The target was the ribosomal silencing factor RsfS from Actinomycetes.

Target sequence: MTATTESIDLVRAAALAADQKKAENVVAFDVSESLAITDVFMVASAPNERQVSAVVDAVEEALIERFDRRPLRREGKGEGRWVLLDFGDAVIHVLHDEDREFYALERLWGDCPAIDVQLPAPGRPDAAGPADDDAARAV

Starting nanobody, numbered sequentially along the chain: QLQLVESGGGLVQAGGSMRLSCAASGTISNYDVGWHRQAPGKQRELVAKIFLTRTKYDDSVKGRFTISRDNTKNTVYLQMNSLKVEDTAVYYCAAEYILLSFTYYWGQGTQVTVSS

This is the structural model for those sequences.
Amino acid sequence: MTATTESIDLVRAAALAADQKKAENVVAFDVSESLAITDVFMVASAPNERQVSAVVDAVEEALIERFDRRPLRREGKGEGRWVLLDFGDAVIHVLHDEDREFYALERLWGDCPAIDVQLPAPGRPDAAGPADDDAARAV
Amino acid sequence: QLQLVESGGGLVQAGGSMRLSCAASGTISNYDVGWHRQAPGKQRELVAKIFLTRTKYDDSVKGRFTISRDNTKNTVYLQMNSLKVEDTAVYYCAAEYILLSFTYYWGQGTQVTVSS
Repeated sequence: MTATTESIDLVRAAALAADQKKAENVVAFDVSESLAITDVFMVASAPNERQVSAVVDAVEEALIERFDRRPLRREGKGEGRWVLLDFGDAVIHVLHDEDREFYALERLWGDCPAIDVQLPAPGRPDAAGPADDDAARAV
Repeated sequence: QLQLVESGGGLVQAGGSMRLSCAASGTISNYDVGWHRQAPGKQRELVAKIFLTRTKYDDSVKGRFTISRDNTKNTVYLQMNSLKVEDTAVYYCAAEYILLSFTYYWGQGTQVTVSS
């Protein structure tokens, strides 16, 4: 089984919203062969709790506006350092860079297809960052 | 509901070794599993944790304690070497499922007493 076109479009919109708020290392995976309900799994990180919150809010707003989708659950831990958004067919993690480094959640999905999140090419406004992944790298 | 049962605690001389086990009632391969301890009159503190193949230790035990897991037995271990009187505490196993929700489970604890 593969992720639906709707789920892929949803996670691409979430990734764009996260990137526009300067989230780092935005990645997504087709996890539909590993999970019964969830099709797509996204991870993004930020250097502080305020920016984690800004990314989460932007993702939620984008998905409401484009898809009329609201999360089934929004959970947090670490006093804003880590937020989980569960949309049913999509699960989105936004977390502090330090927790991202330790947990490396994307390694759980090493055997799953990566989803091309189609982020804008180099020259994104305010996209300069150290040691970003290839998808988030600024020129 | 995940249940966690600690075992392996007891009395040991300073400089000695002890191995704690945390047996889970179900699959824990994708759980963030940790050992915490609480000495009398002190707050519970994280000692070590493991997620997949990654580990993290409190500075006070680094180099002396090793956390490991056996996913075929749904069991997490804490090997404690070069024990000190300061390591005396009740040791608790905790597991958190972090992929699809933040659900946290605790064991009942096992006493470790290090005598000089």

All structures and binding effects described here, however plausible, were computed rather than measured.

The first variant carried Phe51Leu in the binder's CDR2 loop, and the modelled interface deteriorated sharply. Phe51 had rested against Tyr103 and Leu105 in a helical part of the target; with leucine, the binder could not be placed reliably. Leucine is also hydrophobic, so the size or flat face of the ring probably mattered. The starting design was kept.

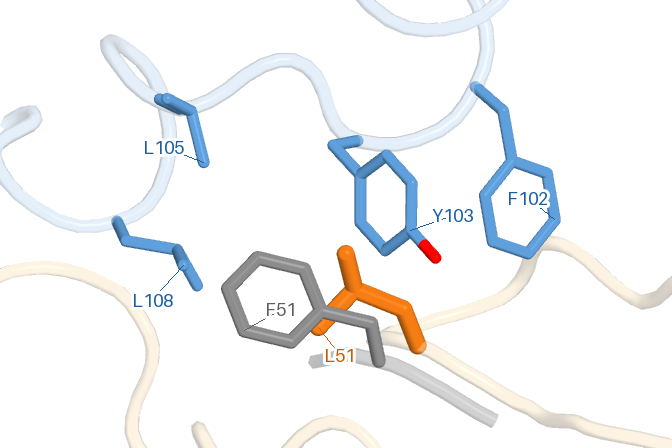
Phe51Leu is shown with target Phe102, Tyr103, Leu105 and Leu108, with the old side chain gray, the new one orange and target residues blue. Dashes in these pictures mark polar contacts in a single prediction; some don't hold up in repeat predictions, and the text doesn't count them.

Lys49Leu, also in CDR2, left the modelled interface essentially unchanged and was not adopted. Leucine preserved the contact with target Phe102 but gave up lysine's hydrogen bond to target Tyr103. Elsewhere, binder Leu99 gained contacts with target Phe41, Leu105 and Trp109. Either the hydrogen bond contributed little, or the added packing offset its loss.

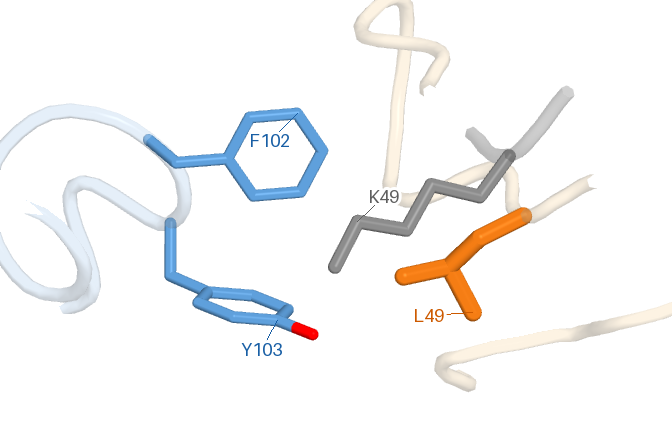
Lys49Leu is shown beside target Phe102 and Tyr103.

With Arg54Phe in CDR2, the modelled interface deteriorated severely. Arginine had lain against target Phe102 and hydrogen-bonded to the backbone of that residue and Glu101, although its positive charge sat close to that of target Arg107. Phenylalanine yielded no dependable binding arrangement, perhaps because a rigid, nonpolar ring could not replace those bonds.

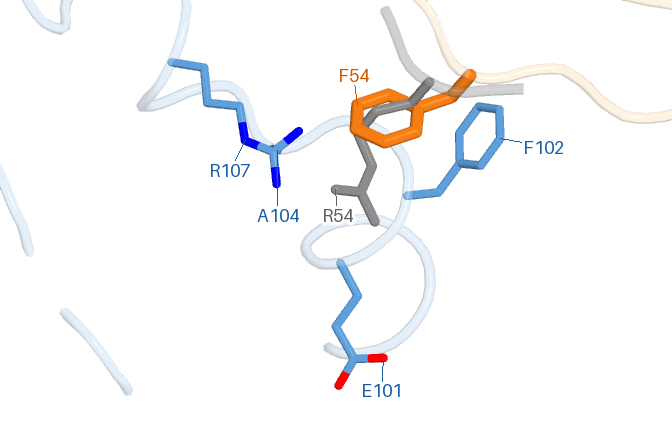
Arg54Phe is shown with target Glu101, Phe102, Ala104 and Arg107.

Arg54Leu altered the same position, and the modelled interface deteriorated, though less drastically. Leucine still touched target Phe102 and removed the like charge near target Arg107, but the hydrogen bonds to the backbone disappeared. Relief from repulsion apparently did not make up for them, and the starting sequence remained the best design so far.

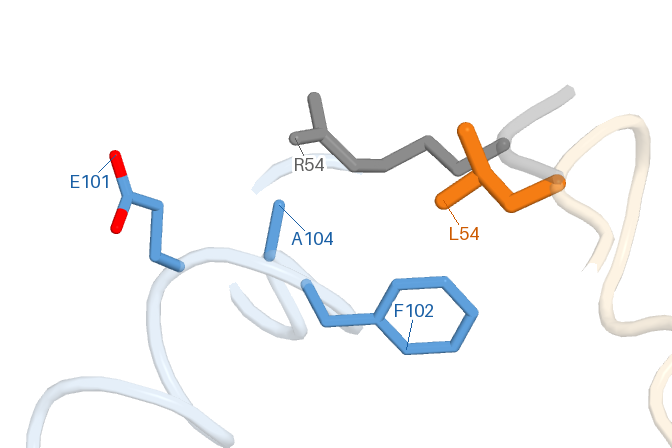
Arg54Leu is shown with target Glu101, Phe102 and Ala104.

The neighbouring substitution Thr53Asp improved the modelled interface. Threonine had made no consistent contact with the target, whereas aspartate formed a salt bridge with target Arg107. Placing a carboxylate beside this positively charged helix residue plausibly accounted for the gain, and Asp53 was carried forward.

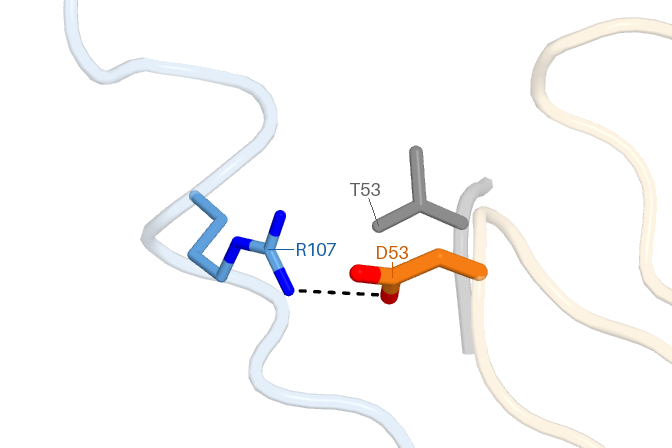
Thr53Asp is shown next to target Arg107.

When Ser101Ile was added in CDR3, the modelled interface improved. Serine had only grazed Arg73, Glu75 and Leu84 on the target's strands, while isoleucine settled against Arg73. An arginine has a hydrocarbon stretch beneath its charged tip, which may have offered a useful surface to the larger, nonpolar side chain. The variant with Asp53 and Ile101 became the best design so far.

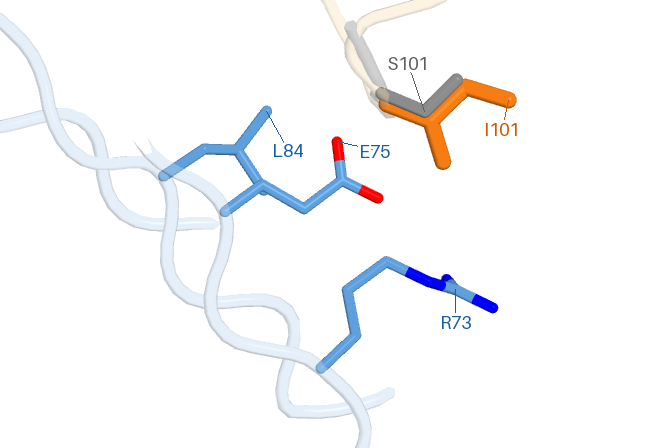
Ser101Ile is shown with target Arg73, Glu75 and Leu84.

Ile98Tyr, in CDR3, caused the modelled interface to deteriorate greatly and was discarded. Isoleucine had fitted against the aromatic target residues Trp82 and Tyr103, but the tyrosine variant had no well-defined position on the target. The longer ring and its hydroxyl may have been hard to accommodate where a compact aliphatic group had sat.

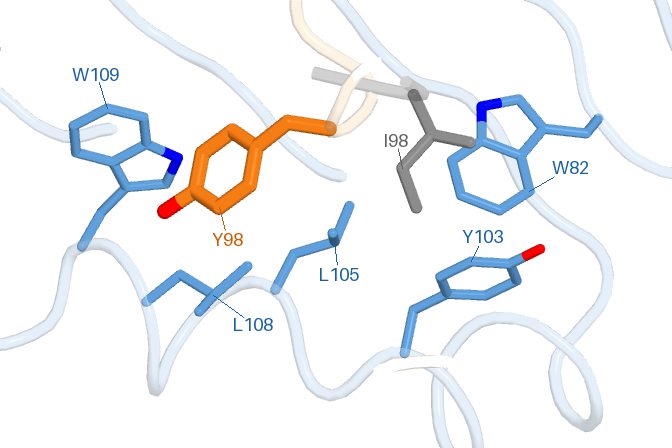
Ile98Tyr is shown among target Trp82, Tyr103, Leu105, Leu108 and Trp109.

Back in CDR2, Phe51Tyr brought a steep deterioration of the modelled interface. The original ring contacted target Phe102, Tyr103 and Leu105, and adding just a hydroxyl left the predicted complex uncertain. Together with the leucine result, this suggested a closely fitted nonpolar site with little tolerance for a smaller side chain or a polar extension. Phe51 stayed.

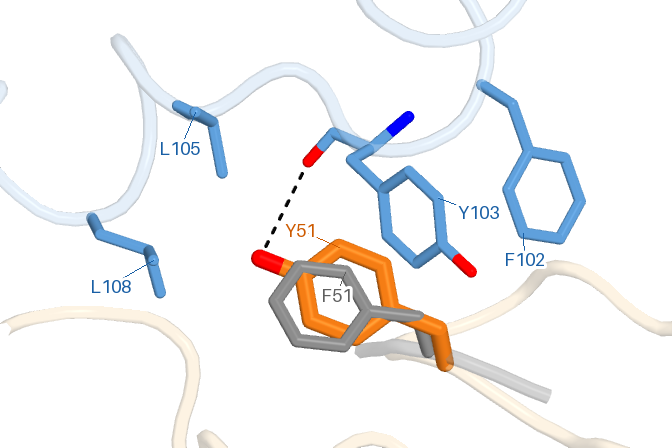
Phe51Tyr is shown with target Phe102, Tyr103, Leu105 and Leu108.

The next variant introduced Arg54Ser, and the modelled interface improved. In the best design so far, arginine hydrogen-bonded to the backbone of target Glu101 and touched target Phe102, but still lay near target Arg107. Serine kept the Phe102 contact, bonded to that residue's backbone and formed a hydrogen bond with Arg107 itself. Binder Leu52 also came to lie against Arg107.

Phenylalanine and leucine had removed the positive charge too, so serine's advantage probably lay in doing so with a small group that could still form hydrogen bonds. Ser54 was retained alongside Asp53 and Ile101.

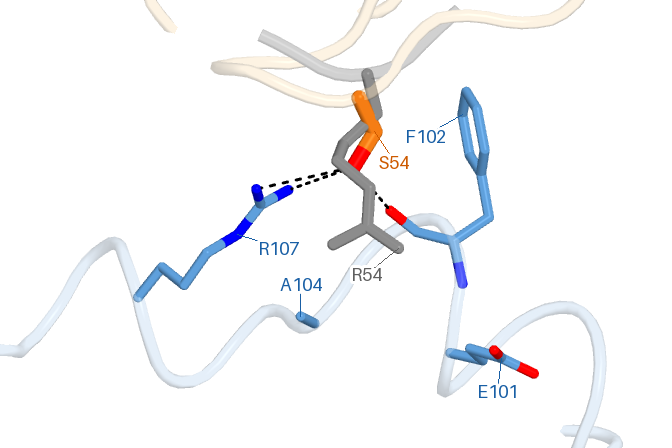
Arg54Ser is shown with target Glu101, Phe102, Ala104 and Arg107.

After Leu52Val in CDR2, the modelled interface was about as good as before. Leucine had reached target Arg107 and Leu108, while the shorter valine kept only Arg107. Binder Phe51 may have compensated, since it picked up the Leu108 contact and a backbone hydrogen bond to Arg107. The substitution was not carried forward.

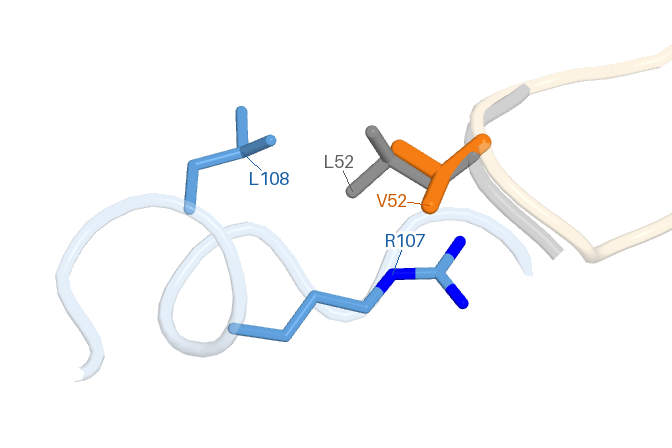
Leu52Val is shown beside target Arg107 and Leu108.

With Ile98Pro in CDR3, the modelled interface deteriorated markedly. Isoleucine had been in contact with target Trp82 and Tyr103, and no trustworthy complex emerged once it was replaced. Proline restricts the backbone and lacks an amide hydrogen, so it may have distorted the loop as well as reducing the packing surface. Ile98 was kept.

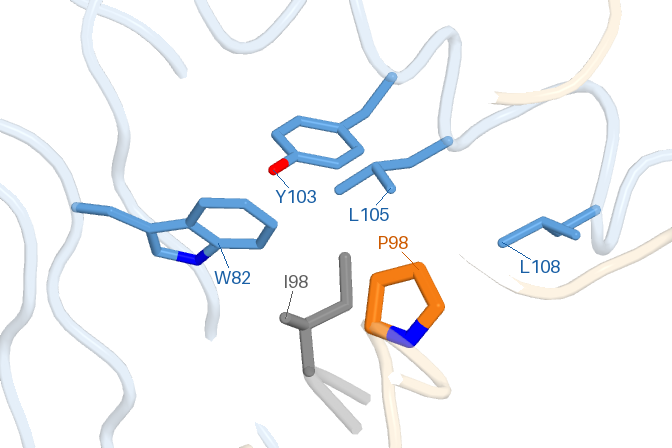
Ile98Pro is shown with target Trp82, Tyr103, Leu105 and Leu108.

Leu52Asp placed another acidic residue in CDR2, and the modelled interface deteriorated badly. Leucine had lain along target Arg107 and Leu108; with aspartate, the binder's placement became unreliable. Although an acid had helped at position 53, here it probably put a charge where nonpolar contact was needed. A nearby arginine was not enough to make aspartate favorable, and Leu52 remained.

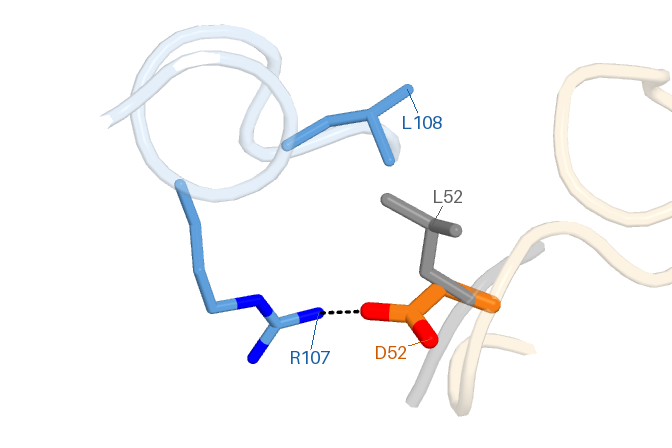
Leu52Asp is shown beside target Arg107 and Leu108.

Phe102Val, in the binder's CDR3, made the modelled interface deteriorate substantially. The binder's phenylalanine had spread across target Glu75, Gly76, Lys77, Trp82 and Leu84, with a backbone hydrogen bond to Glu75. Valine merely brushed target Arg73. Binder Leu100 also lost its contact with target Leu35, as did binder Ile101 with target Arg73, suggesting that the ring helped seat the surrounding loop.

Binder Phe51 and Leu99 gained contacts with target Leu108 and Trp109, respectively, and binder Asp53 recovered its salt bridge to target Arg107, which had lapsed in the best design so far. These gains did not offset the losses, and the variant was set aside.

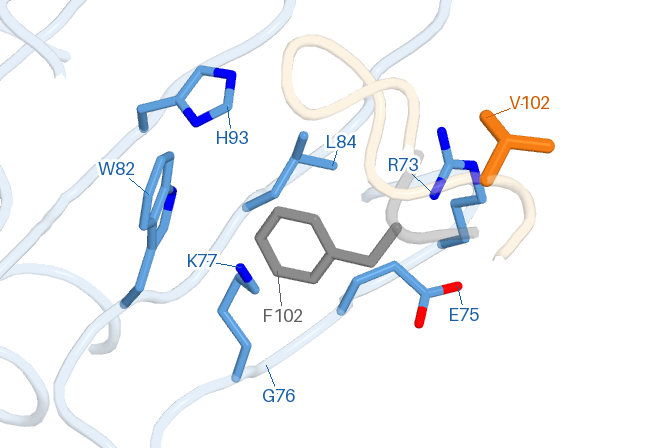
Binder Phe102Val is shown with target Arg73, Glu75, Gly76, Lys77, Trp82, Leu84 and His93.

Leu99Ile exchanged a CDR3 residue for its isomer, and the modelled interface improved. Both residues touched target Leu108 and made a backbone hydrogen bond to target His93, but isoleucine also engaged target Phe41 and Trp109. Branching closer to the backbone seemed to suit this hydrophobic patch between strands and helix, even though binder Ile98 lost contact with target Tyr103. Ile99 joined the best design so far.

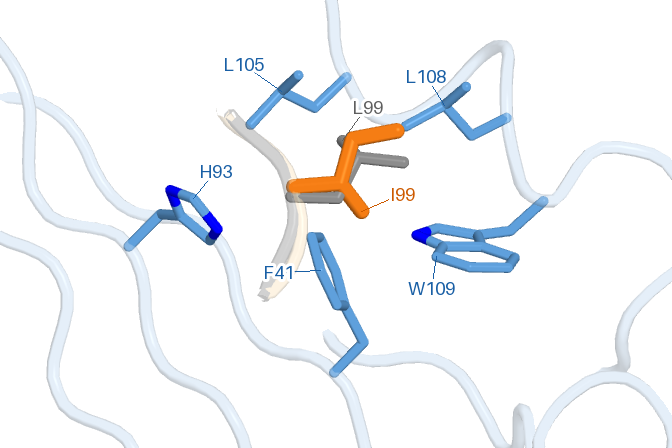
Leu99Ile is shown among target Phe41, His93, Leu105, Leu108 and Trp109.

In CDR1, Asp32Leu led the modelled interface to deteriorate. Aspartate had both touched target Tyr103 and hydrogen-bonded to it, whereas leucine could only touch it. Binder Ile98 regained its contact with the same tyrosine, but that apparently did not replace the polar interaction. Asp32 was retained.

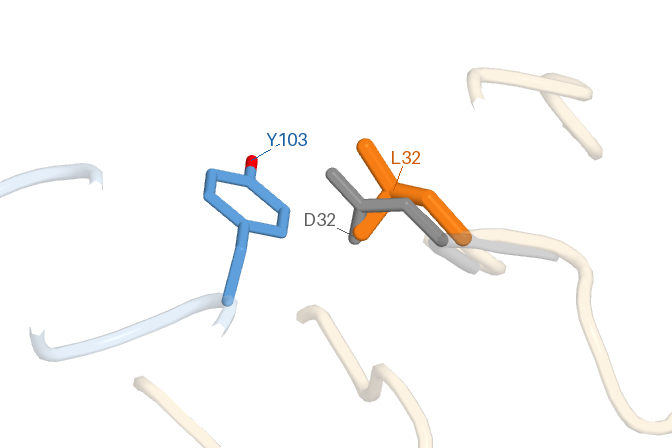
Asp32Leu is shown next to target Tyr103.

When Ile98Gln was tried in CDR3, the modelled interface deteriorated sharply. Isoleucine at this stage lay against target Lys77 and Trp82, while glutamine contacted target Trp82 and Tyr103. This exchange alone did not explain so large a loss, although partly burying a polar amide may have been costly. As with tyrosine and proline, the substitution was dropped.

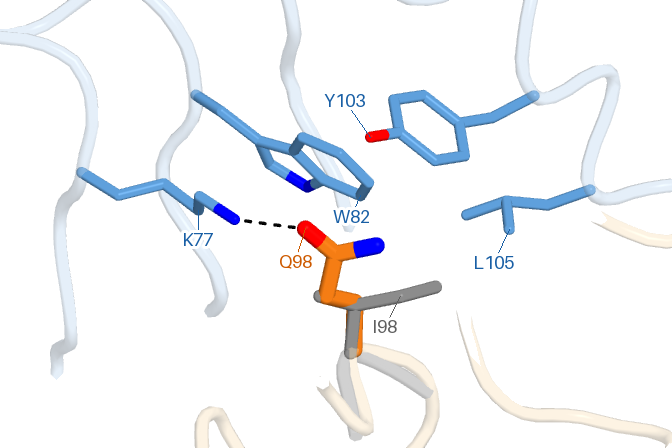
Ile98Gln is shown with target Lys77, Trp82, Tyr103 and Leu105.

Ile99Trp enlarged the adjacent CDR3 residue, and the modelled interface deteriorated greatly. Tryptophan preserved the contacts with target Phe41, Leu108 and Trp109 and the backbone hydrogen bond to target His93. It also reached target Leu105, while binder Ile98 again touched target Tyr103. The contacts thus gave no reason for the decline; the bulky indole may have crowded the site or strained the loop. Ile99 stayed.

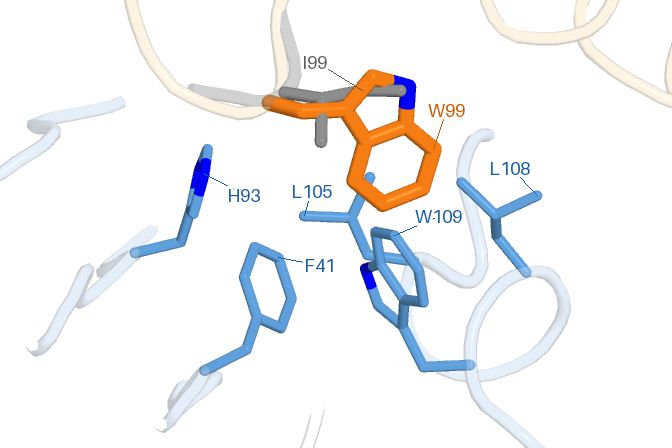
Ile99Trp is shown among target Phe41, His93, Leu105, Leu108 and Trp109.

The best design overall combined Thr53Asp, Arg54Ser, Leu99Ile and Ser101Ile. Its interface was predicted with confidence and was greatly improved over that of the starting nanobody.

Final sequence: QLQLVESGGGLVQAGGSMRLSCAASGTISNYDVGWHRQAPGKQRELVAKIFLDSTKYDDSVKGRFTISRDNTKNTVYLQMNSLKVEDTAVYYCAAEYIILIFTYYWGQGTQVTVSS

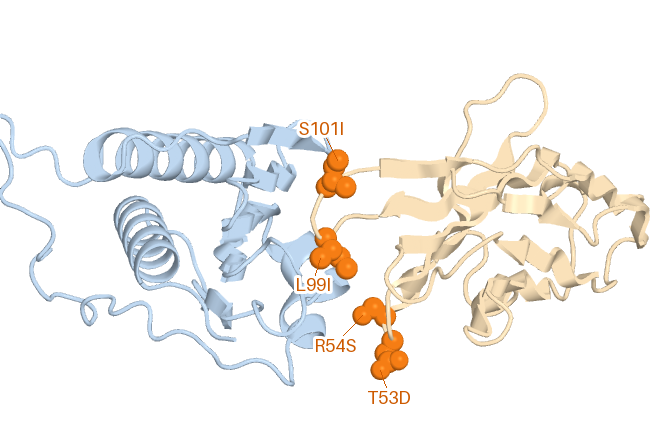
The whole final complex is shown with the target pale blue, the binder pale orange and the side chains that differ from the start as orange spheres.

Against the target's helical surface, the predictions favored closely fitted nonpolar side chains flanked by polar partners. Binder Phe51 lay against target Phe102, Tyr103 and Leu105, with leucine or valine acceptable beside it at position 52. Binder Asp32 supplied a hydrogen bond to target Tyr103, and a small polar residue at position 54 engaged both the target backbone and Arg107. Aspartate at position 53 helped when introduced, although its salt bridge was absent from the final model. Binder Lys49 and Lys56 also contacted target Phe102; the former tolerated leucine, and the latter was not varied.

Along the target's strands and their junction with the helical surface, the predictions favored a hydrophobic CDR3: isoleucine at positions 98, 99 and 101, and a broad aromatic ring at 102. Binder Leu100 against target Leu35 and Val91, and the salt bridge from binder Glu96 to target Lys77, completed this surface but were not tested by substitution.

The modelled results argued against shrinking the binder's rings at 51 or 102, adding a hydroxyl at 51 or an acid at 52, and placing nonpolar residues at 32 or 54. They also disfavored tyrosine, proline or glutamine at 98 and tryptophan at 99. Predicted binding appeared to depend more on matching shape and polarity at each position than on adding bulk or contacts.